# Editing a minibinder against a Fibrobacter PIN-like domain-containing protein

Target, a PIN-like domain-containing protein from Fibrobacter: MKNIILIDYENLQVQNLDDVFEIDSEICVFIGALQKKVSALLVQSAQKFGNRLRWIPISLTGDNALDFHIAYYLGQMSLVVPKPFFHIVSKDTGFDALINYMKGLGFFIDRVESMVDIPLVKKMKEIKKDPVGFIKAKILTVSKPAKLKTLQSAIKKWLEVSDDGVANEIIDSLKKKNFLDIDEKGKVTYL

Starting binder: MEDLRGYPAEERHRRFKEFMRAYKGNDPENEDVKLYLEVQLLKYLGEADLKVFDELYREVFYQ

Predicted starting complex, target first:
Amino acid sequence: MKNIILIDYENLQVQNLDDVFEIDSEICVFIGALQKKVSALLVQSAQKFGNRLRWIPISLTGDNALDFHIAYYLGQMSLVVPKPFFHIVSKDTGFDALINYMKGLGFFIDRVESMVDIPLVKKMKEIKKDPVGFIKAKILTVSKPAKLKTLQSAIKKWLEVSDDGVANEIIDSLKKKNFLDIDEKGKVTYL
Amino acid sequence: MEDLRGYPAEERHRRFKEFMRAYKGNDPENEDVKLYLEVQLLKYLGEADLKVFDELYREVFYQ
């Protein structure tokens, strides 16, 4: 899915976009009419996005003017972006009525109060921090494959990789940690 | 969808399955779809319900 990140900069002065650079993302930064300054860290972080990032300055003041512009972009982009996942970055719960309406229509949409709360960002941080720990958590909460081939396929799917080498390295680490054992027939036993 | 934490488990799970049906047009093997719905379960039901997510997901998408 294409992650469409709509930043309510009036509400949340996000300073760093690095966490969303490596995902399939486009960014819209909505700048309120009274916003006099943009963080130098944000500008520096934004430069590498090129045309993936748009600055949307709101030219006139008005009650909820920025919010109405976000709603307009949600409507427009929902028609032209294939399989969008909308992330409204704001603490303003006033979006939640529209969000719930769009969820009822089958749109992928949510509001987050920080960039790191975007689900794919959280998933990637867990993977990067401790890939073995990430897979251990998936085994404990999602499924315990009973066969080596099924376990390899599950790990590749959870990591979104095609390389067996990565999966095998993780399996070897789990074996060394006595989390699981694999017999000569490929039967997996969870310890 | 509204906060379901005040409902009995059977009703919470029934309502969450109805919510997921709006997403049936998607590939159920897509991990992004699964991640999204998992997050919605945590948001509207709670962590205790996470343990049954895969069962509910299977009932809606693989019936």

All structures here are computed, and each edit's effect is inferred from those predictions rather than measured.

## The two helices and the loop between them

Problem: Is predicted binding to the target preserved, improved, or reduced following p.Asp32Pro + p.Glu38Asp in the starting binder?

Solution: Reduced, sharply. Both edits fall in the binder's helix 2, where Asp32 rests against target Met1, close to the like-charged target Glu160, and Glu38 has no steady contact. The mutant cannot be placed reliably on the target. Proline and aspartate both suit helices poorly, so the helix itself may suffer. The starting design remains the running best.

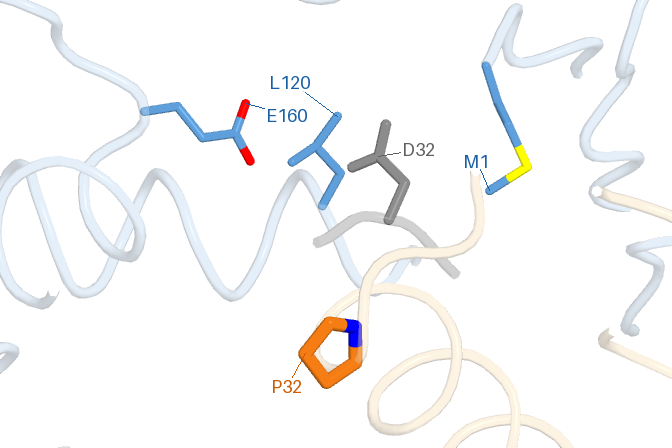
The p.Asp32Pro edit, overlaid on the earlier pose near target Met1, Leu120 and Glu160, with the old side chain gray, the new one orange and target residues blue. Dashes in these pictures mark polar contacts in a single prediction; the description keeps to bonds found in a majority of the models.

Problem: Classify the predicted effect of p.Leu35Val + p.Tyr44Gln on binding as increased, decreased, or unchanged.

Solution: Decreased, by a wide margin. In helix 2, binder Leu35 lies against target Pro119, and binder Tyr44 hydrogen-bonds to target Asn100 and Lys103. Neither replacement holds a steady contact. The smaller side chains may fall short of their partners, though the blame cannot be divided between them.

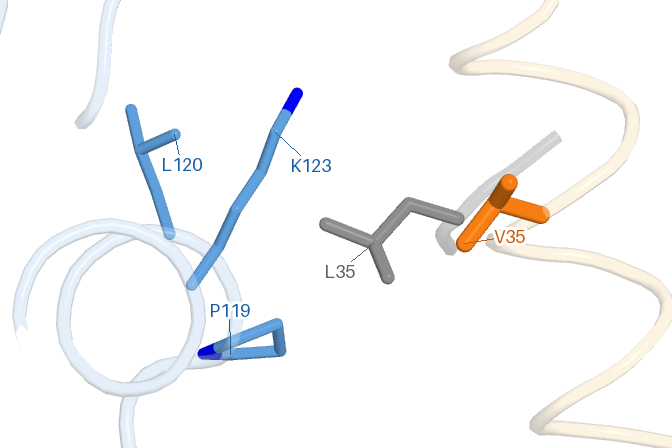
The p.Leu35Val edit beside target Pro119, Leu120 and Lys123.

Problem: Is the p.Asn26Trp + p.Asp32Trp mutant predicted to be a stronger or weaker binder than the running best?

Solution: Much weaker. Binder Asn26, in the connecting loop, leans on target Phe108, while binder Asp32 meets target Met1. With tryptophan at both positions, no convincing complex emerges. One or both rings may be too bulky for sites that hold small polar residues.

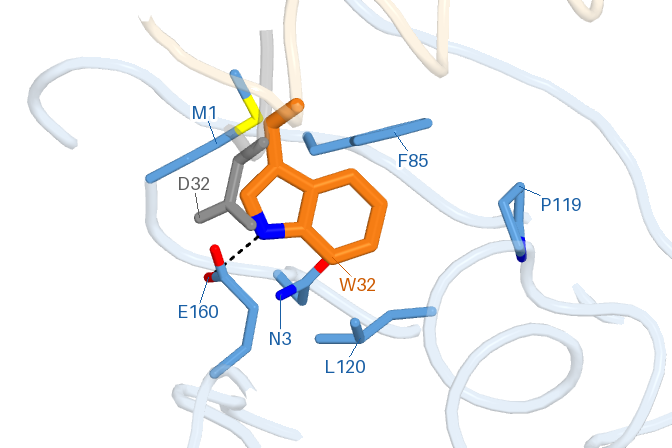
The p.Asp32Trp edit among target Met1, Asn3, Phe85, Pro119, Leu120 and Glu160.

Problem: Is complex formation predicted to be favoured or disfavoured by p.Phe19Tyr + p.Ala22Gly?

Solution: Strongly disfavoured. In the binder's helix 1, Phe19 presses against target Lys103, and Ala22 grazes target Lys103, Gly104 and Gly106. Both positions lose touch, and binder Tyr23 loses its hydrogen bond to the target's Lys103 backbone. The added hydroxyl may fit poorly, or glycine may loosen the helix.

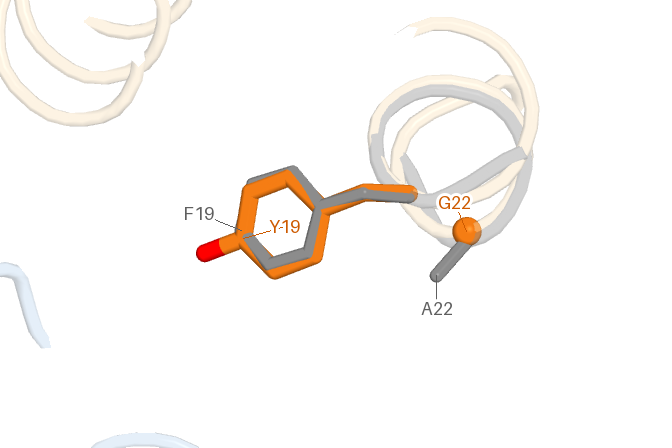
The p.Ala22Gly + p.Phe19Tyr edits, with the old binder overlaid on the new pose and no target residue near enough to draw.

Problem: If we make p.Asn30Asp, do we lose predicted affinity?

Solution: No, we gain it. Asn30, in the binder's loop, has no steady partner, whereas aspartate forms a salt bridge with target Lys83. The two side chains are almost the same shape, so the new negative charge is the likely cause. This mutant becomes the running best.

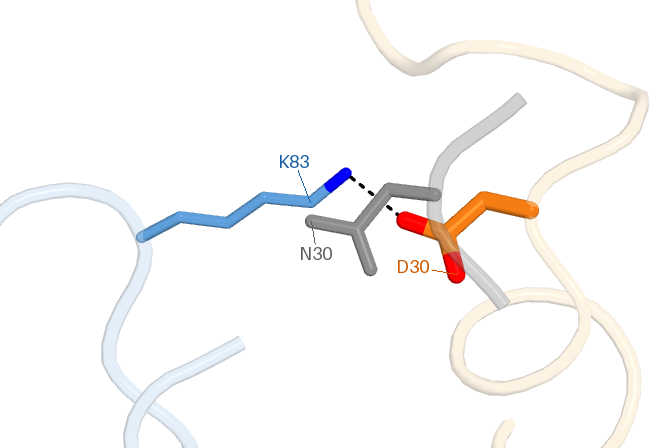
The p.Asn30Asp edit beside target Lys83.

## Around the target's Phe85, Phe108 and Pro119

Problem: Is predicted binding preserved, improved, or reduced following p.Lys24Leu + p.Tyr36Phe?

Solution: Improved. Binder loop position 24 makes no steady contact as either residue. In helix 2, binder Tyr36 sits against target Phe85 and Phe108; phenylalanine keeps both and adds target Lys103. Shedding the hydroxyl plausibly suits this nonpolar patch, although Leu24 could contribute indirectly. Both edits join Asp30 in the running best.

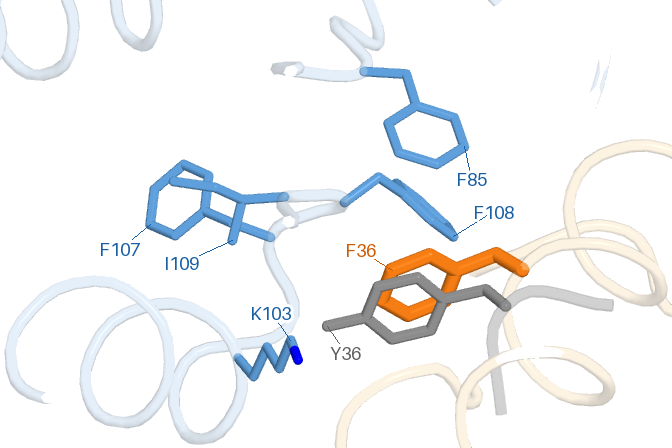
The p.Tyr36Phe edit among target Phe85, Lys103, Phe107, Phe108 and Ile109.

Problem: Classify the predicted effect of p.His13Arg + p.Leu35Ile on binding as increased, decreased, or unchanged.

Solution: Greatly decreased. Binder His13, in helix 1, has no steady target contact, and binder Leu35 touches target Pro119. The mutant finds no dependable binding position. Isoleucine, like valine, branches next to the backbone and may fit worse than leucine, but an effect of Arg13 cannot be excluded.

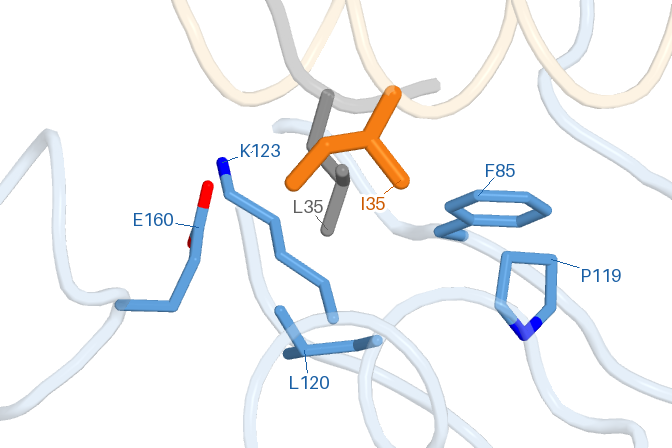
The p.Leu35Ile edit near target Phe85, Pro119, Leu120, Lys123 and Glu160.

Problem: Is the p.Glu38Ala mutant predicted to be a stronger or weaker binder than the running best?

Solution: Far weaker. Binder Glu38 has no steady partner on the target, yet alanine here leaves the complex without a trustworthy pose. The contacts do not explain this. The result does suggest that the earlier aspartate at this position need not have been harmless.

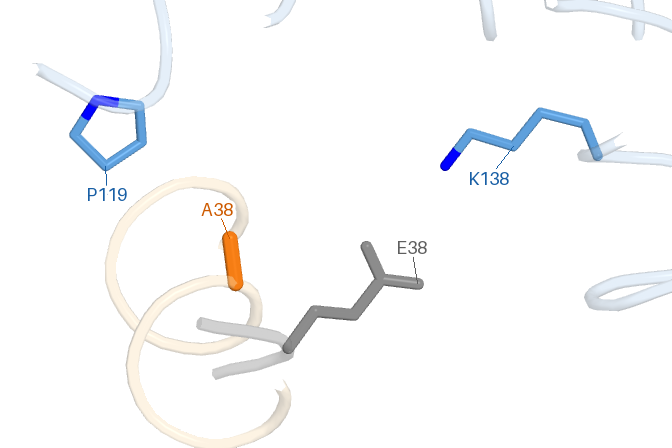
The p.Glu38Ala edit, overlaid on the earlier pose near target Pro119 and Lys138.

Problem: Is complex formation predicted to be favoured or disfavoured by p.Phe36Leu + p.Lys43Phe?

Solution: Heavily disfavoured. Binder Phe36 nestles against target Phe85, Lys103 and Phe108. Farther along helix 2, binder Lys43 forms a salt bridge with target Asp110, despite lying near the positive target Lys103. The mutant gives up both an aromatic ring and a charge pair, and either loss could explain why it has no reliable placement.

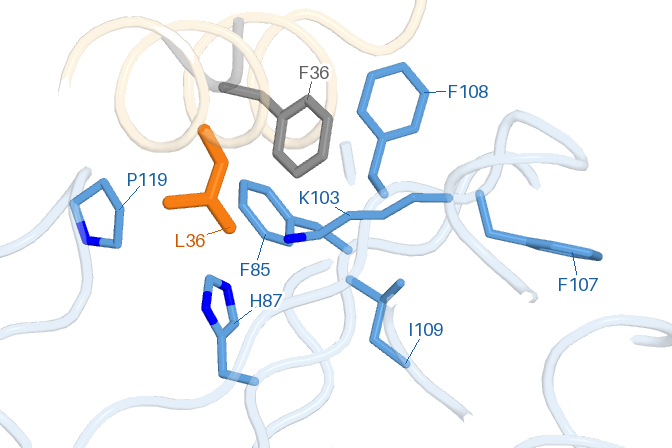
The p.Phe36Leu edit, overlaid on the earlier pose among target Phe85, His87, Lys103, Phe107, Phe108, Ile109 and Pro119.

## The end of helix 1 and the connecting loop

Problem: If we make p.Ala22Asn + p.Tyr23Phe + p.Asn26Lys, do we lose predicted affinity?

Solution: Yes, it falls steeply. Binder Tyr23 hydrogen-bonds to the backbone of target Lys103 and Phe107 and lies across target Gly106, Phe107 and Phe108. Binder Ala22 only brushes the target, and Asn26 touches target Phe108. The mutant yields no credible complex. Phenylalanine lacks tyrosine's hydrogen-bonding hydroxyl, a plausible cost, but three simultaneous edits leave the cause open.

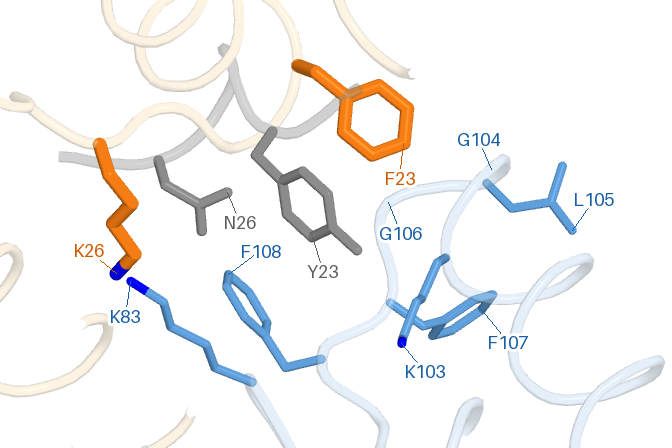
The p.Tyr23Phe + p.Asn26Lys edits, overlaid on the earlier pose near target Lys83 and the stretch from Lys103 to Phe108.

Problem: Is predicted binding preserved, improved, or reduced following p.Asp30Tyr?

Solution: Severely reduced. Tyrosine cannot replace binder Asp30's salt bridge with target Lys83, and the mutant's placement becomes uncertain. Neutral asparagine is tolerated here in the starting design, so the ring's bulk probably matters as well as the missing charge.

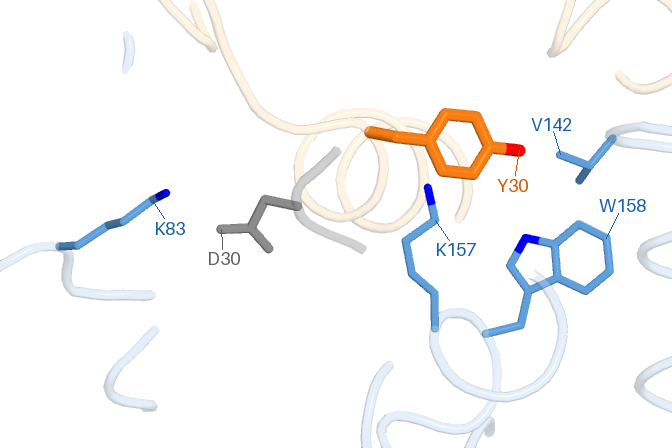
The p.Asp30Tyr edit, overlaid on the earlier pose near target Lys83, Val142, Lys157 and Trp158.

Problem: Classify the predicted effect of p.Asn26Arg on binding as increased, decreased, or unchanged.

Solution: Decreased, drastically. Binder Asn26 lies against target Phe108, and arginine alone is enough to leave no convincing pose. Tryptophan, lysine and arginine are all larger than asparagine, so limited room or a disturbed loop would fit every mutant at this position.

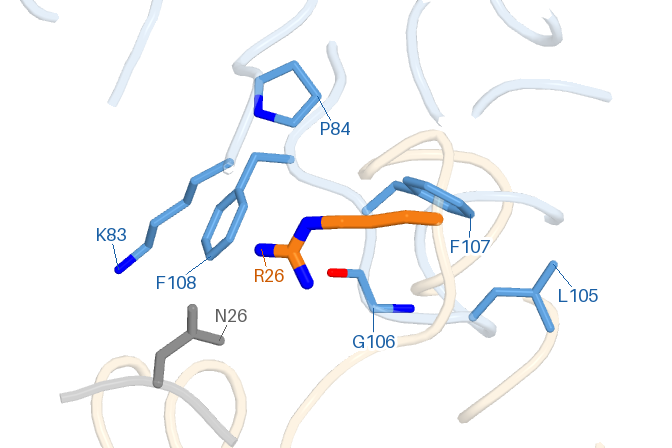
The p.Asn26Arg edit, overlaid on the earlier pose near target Lys83, Pro84, Leu105, Gly106, Phe107 and Phe108.

## Along helix 2 and across to helix 1

Problem: Is the p.Val33Thr + p.Leu35Asn + p.Tyr44Leu mutant predicted to be a stronger or weaker binder than the running best?

Solution: Weaker. Binder Thr33 keeps valine's contact with target Phe108. Binder Asn35, however, leaves target Pro119 and only skims Lys123 and Glu160, while binder Leu44 loses tyrosine's hydrogen bonds to target Asn100 and Lys103. The binder gains contacts through Met1, Ala22 and Tyr23, but its Glu29 and Glu31 lose salt bridges to target Lys157 and Lys138, respectively. The losses seem to outweigh the gains.

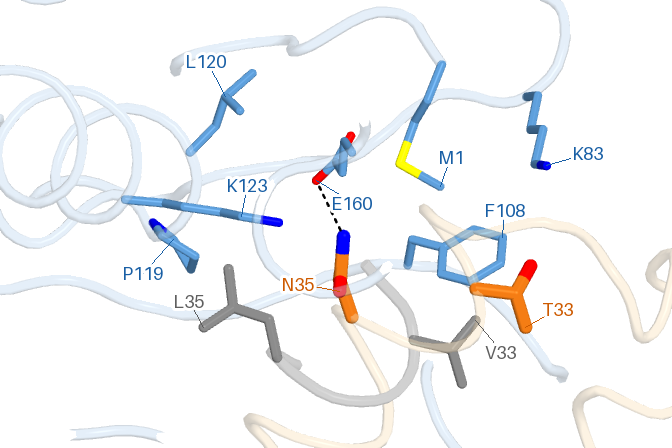
The p.Val33Thr + p.Leu35Asn edits near target Met1, Lys83, Phe108, Pro119, Leu120, Lys123 and Glu160.

Problem: Is complex formation predicted to be favoured or disfavoured by p.Glu31Tyr?

Solution: Disfavoured. Binder Glu31, near the start of helix 2, pairs with target Lys138 and rests against target Lys157 and Trp158. Tyrosine exchanges these for contact with target Glu160. A negative side chain seems better matched to the nearby lysines.

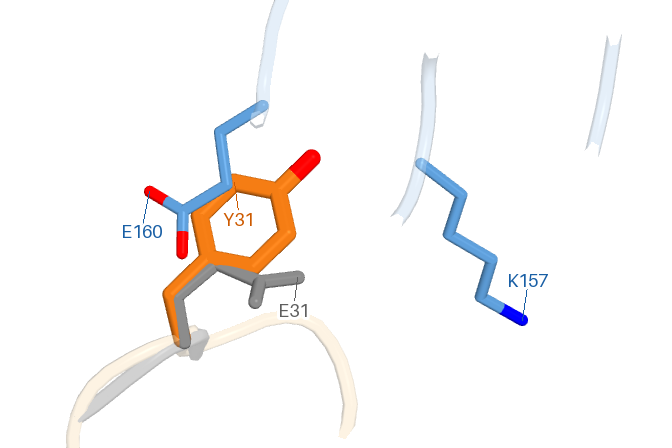
The p.Glu31Tyr edit near target Lys157 and Glu160, with the old binder overlaid on the new pose.

Problem: If we make p.Ala22Asn + p.Val39Thr + p.Leu41Met, do we lose predicted affinity?

Solution: No, we gain it. Binder Asn22 settles against target Gly104, which alanine only grazes. In helix 2, Thr39 keeps valine's contact with target Pro119, and position 41 still has no steady partner. Binder Leu35 now reaches target Leu120, binder Lys43 hydrogen-bonds to the target's Arg111 backbone and no longer crowds target Lys103, and binder Met1 bonds through its backbone to target Asn100. Binder Tyr44 loses its hydrogen bonds, so these appear dispensable. No single edit can be credited, and all three enter the running best.

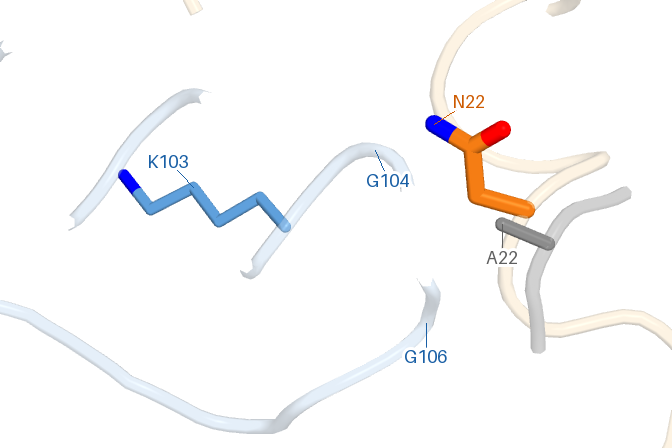
The p.Ala22Asn edit beside target Lys103, Gly104 and Gly106.

Problem: Is predicted binding preserved, improved, or reduced following p.Glu31Arg + p.Lys43Arg?

Solution: Reduced. Binder Arg31 hydrogen-bonds to the backbone of target Lys157, where glutamate simply makes contact, but binder Glu29 loses its backbone hydrogen bond to that lysine. Binder Arg43 keeps the salt bridge with target Asp110, yet trades the bond to target Arg111 for a close approach of like charges. Repulsion at either site could be responsible.

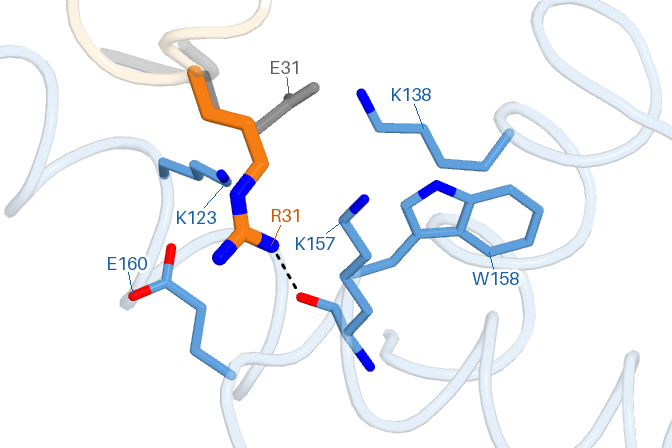
The p.Glu31Arg edit near target Lys123, Lys138, Lys157, Trp158 and Glu160.

Problem: Classify the predicted effect of p.Tyr23Asp on binding as increased, decreased, or unchanged.

Solution: Decreased, and by a lot. Binder Tyr23's backbone-directed hydrogen bonds and broad contact with target Gly106 to Phe108 shrink to a glancing touch on Gly106. Binder Glu29 also loses its backbone bond to target Lys157, and Asp30 its salt bridge with target Lys83. Tyrosine thus appears to anchor the neighbouring loop too.

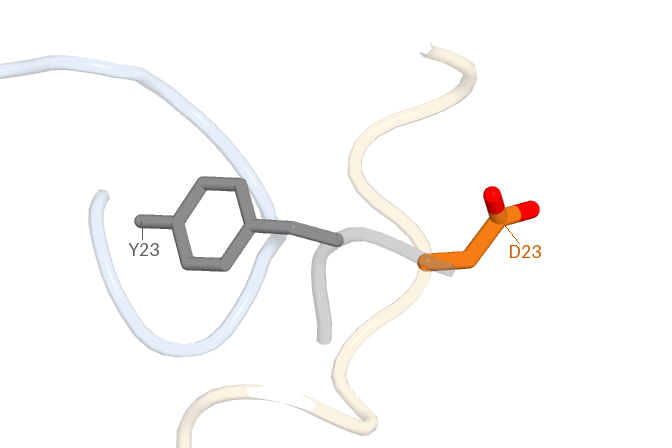
The p.Tyr23Asp edit, with the old binder overlaid on the new pose and no target residue near enough to draw.

Problem: Is the p.Glu31Met + p.Phe36Leu mutant predicted to be a stronger or weaker binder than the running best?

Solution: Much weaker. Methionine removes binder Glu31's charge beside target Lys157, and leucine removes the binder ring that meets target Phe85, Lys103 and Phe108. No reliable complex is modelled. Both mutants containing Leu36 fare badly, which suggests a need for the ring, though neither isolates it.

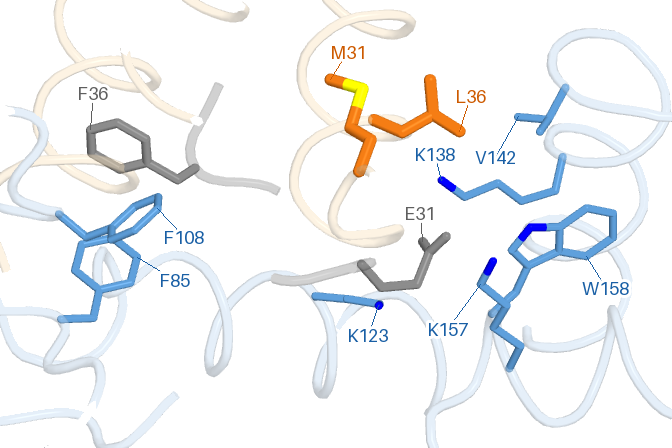
The p.Phe36Leu + p.Glu31Met edits, overlaid on the earlier pose near target Phe85, Phe108, Lys123, Lys138, Val142, Lys157 and Trp158.

## What the target wants

The overall best design carries p.Ala22Asn + p.Lys24Leu + p.Asn30Asp + p.Tyr36Phe + p.Val39Thr + p.Leu41Met. Its interface is modelled with confidence, and its predicted binding is far better than the starting design's.

Final binder: MEDLRGYPAEERHRRFKEFMRNYLGNDPEDEDVKLFLETQMLKYLGEADLKVFDELYREVFYQ

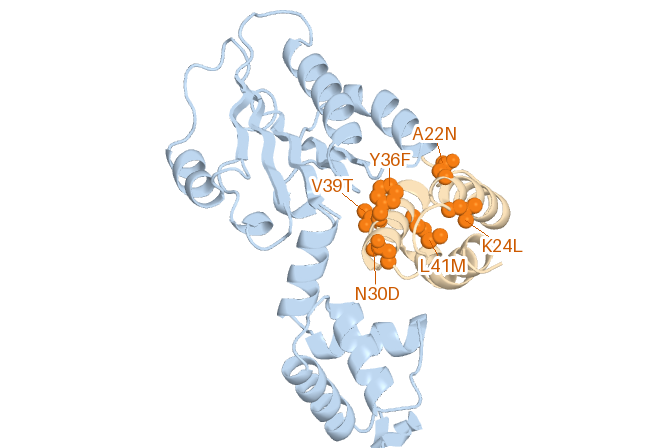
The whole final complex, with the target pale blue, the binder pale orange and the side chains that differ from the start as orange spheres.

The predictions favour an aromatic centre: binder Tyr23 bonding to the target's Lys103 and Phe107 backbone, Phe36 against target Phe85 and Phe108, and Phe19 on target Lys103. Beside it, they favour compact residues at binder positions 22 and 26, and leucine at 35 against target Pro119 and Leu120, although position 35 is never edited alone.

Around this centre, they favour complementary charges: binder Asp30 for target Lys83, Glu29 and Glu31 near target Lys157, and Lys43 for target Asp110, with binder Gln40 hydrogen-bonding to target Lys103 and Asp110.

They disfavour bulky residues at binder positions 26 and 30, loss of the negative charge at 31, and loss of the ring at 23 or, less certainly, 36. They also favour keeping binder Glu38, which shows that a residue without a steady target contact is not necessarily free to change.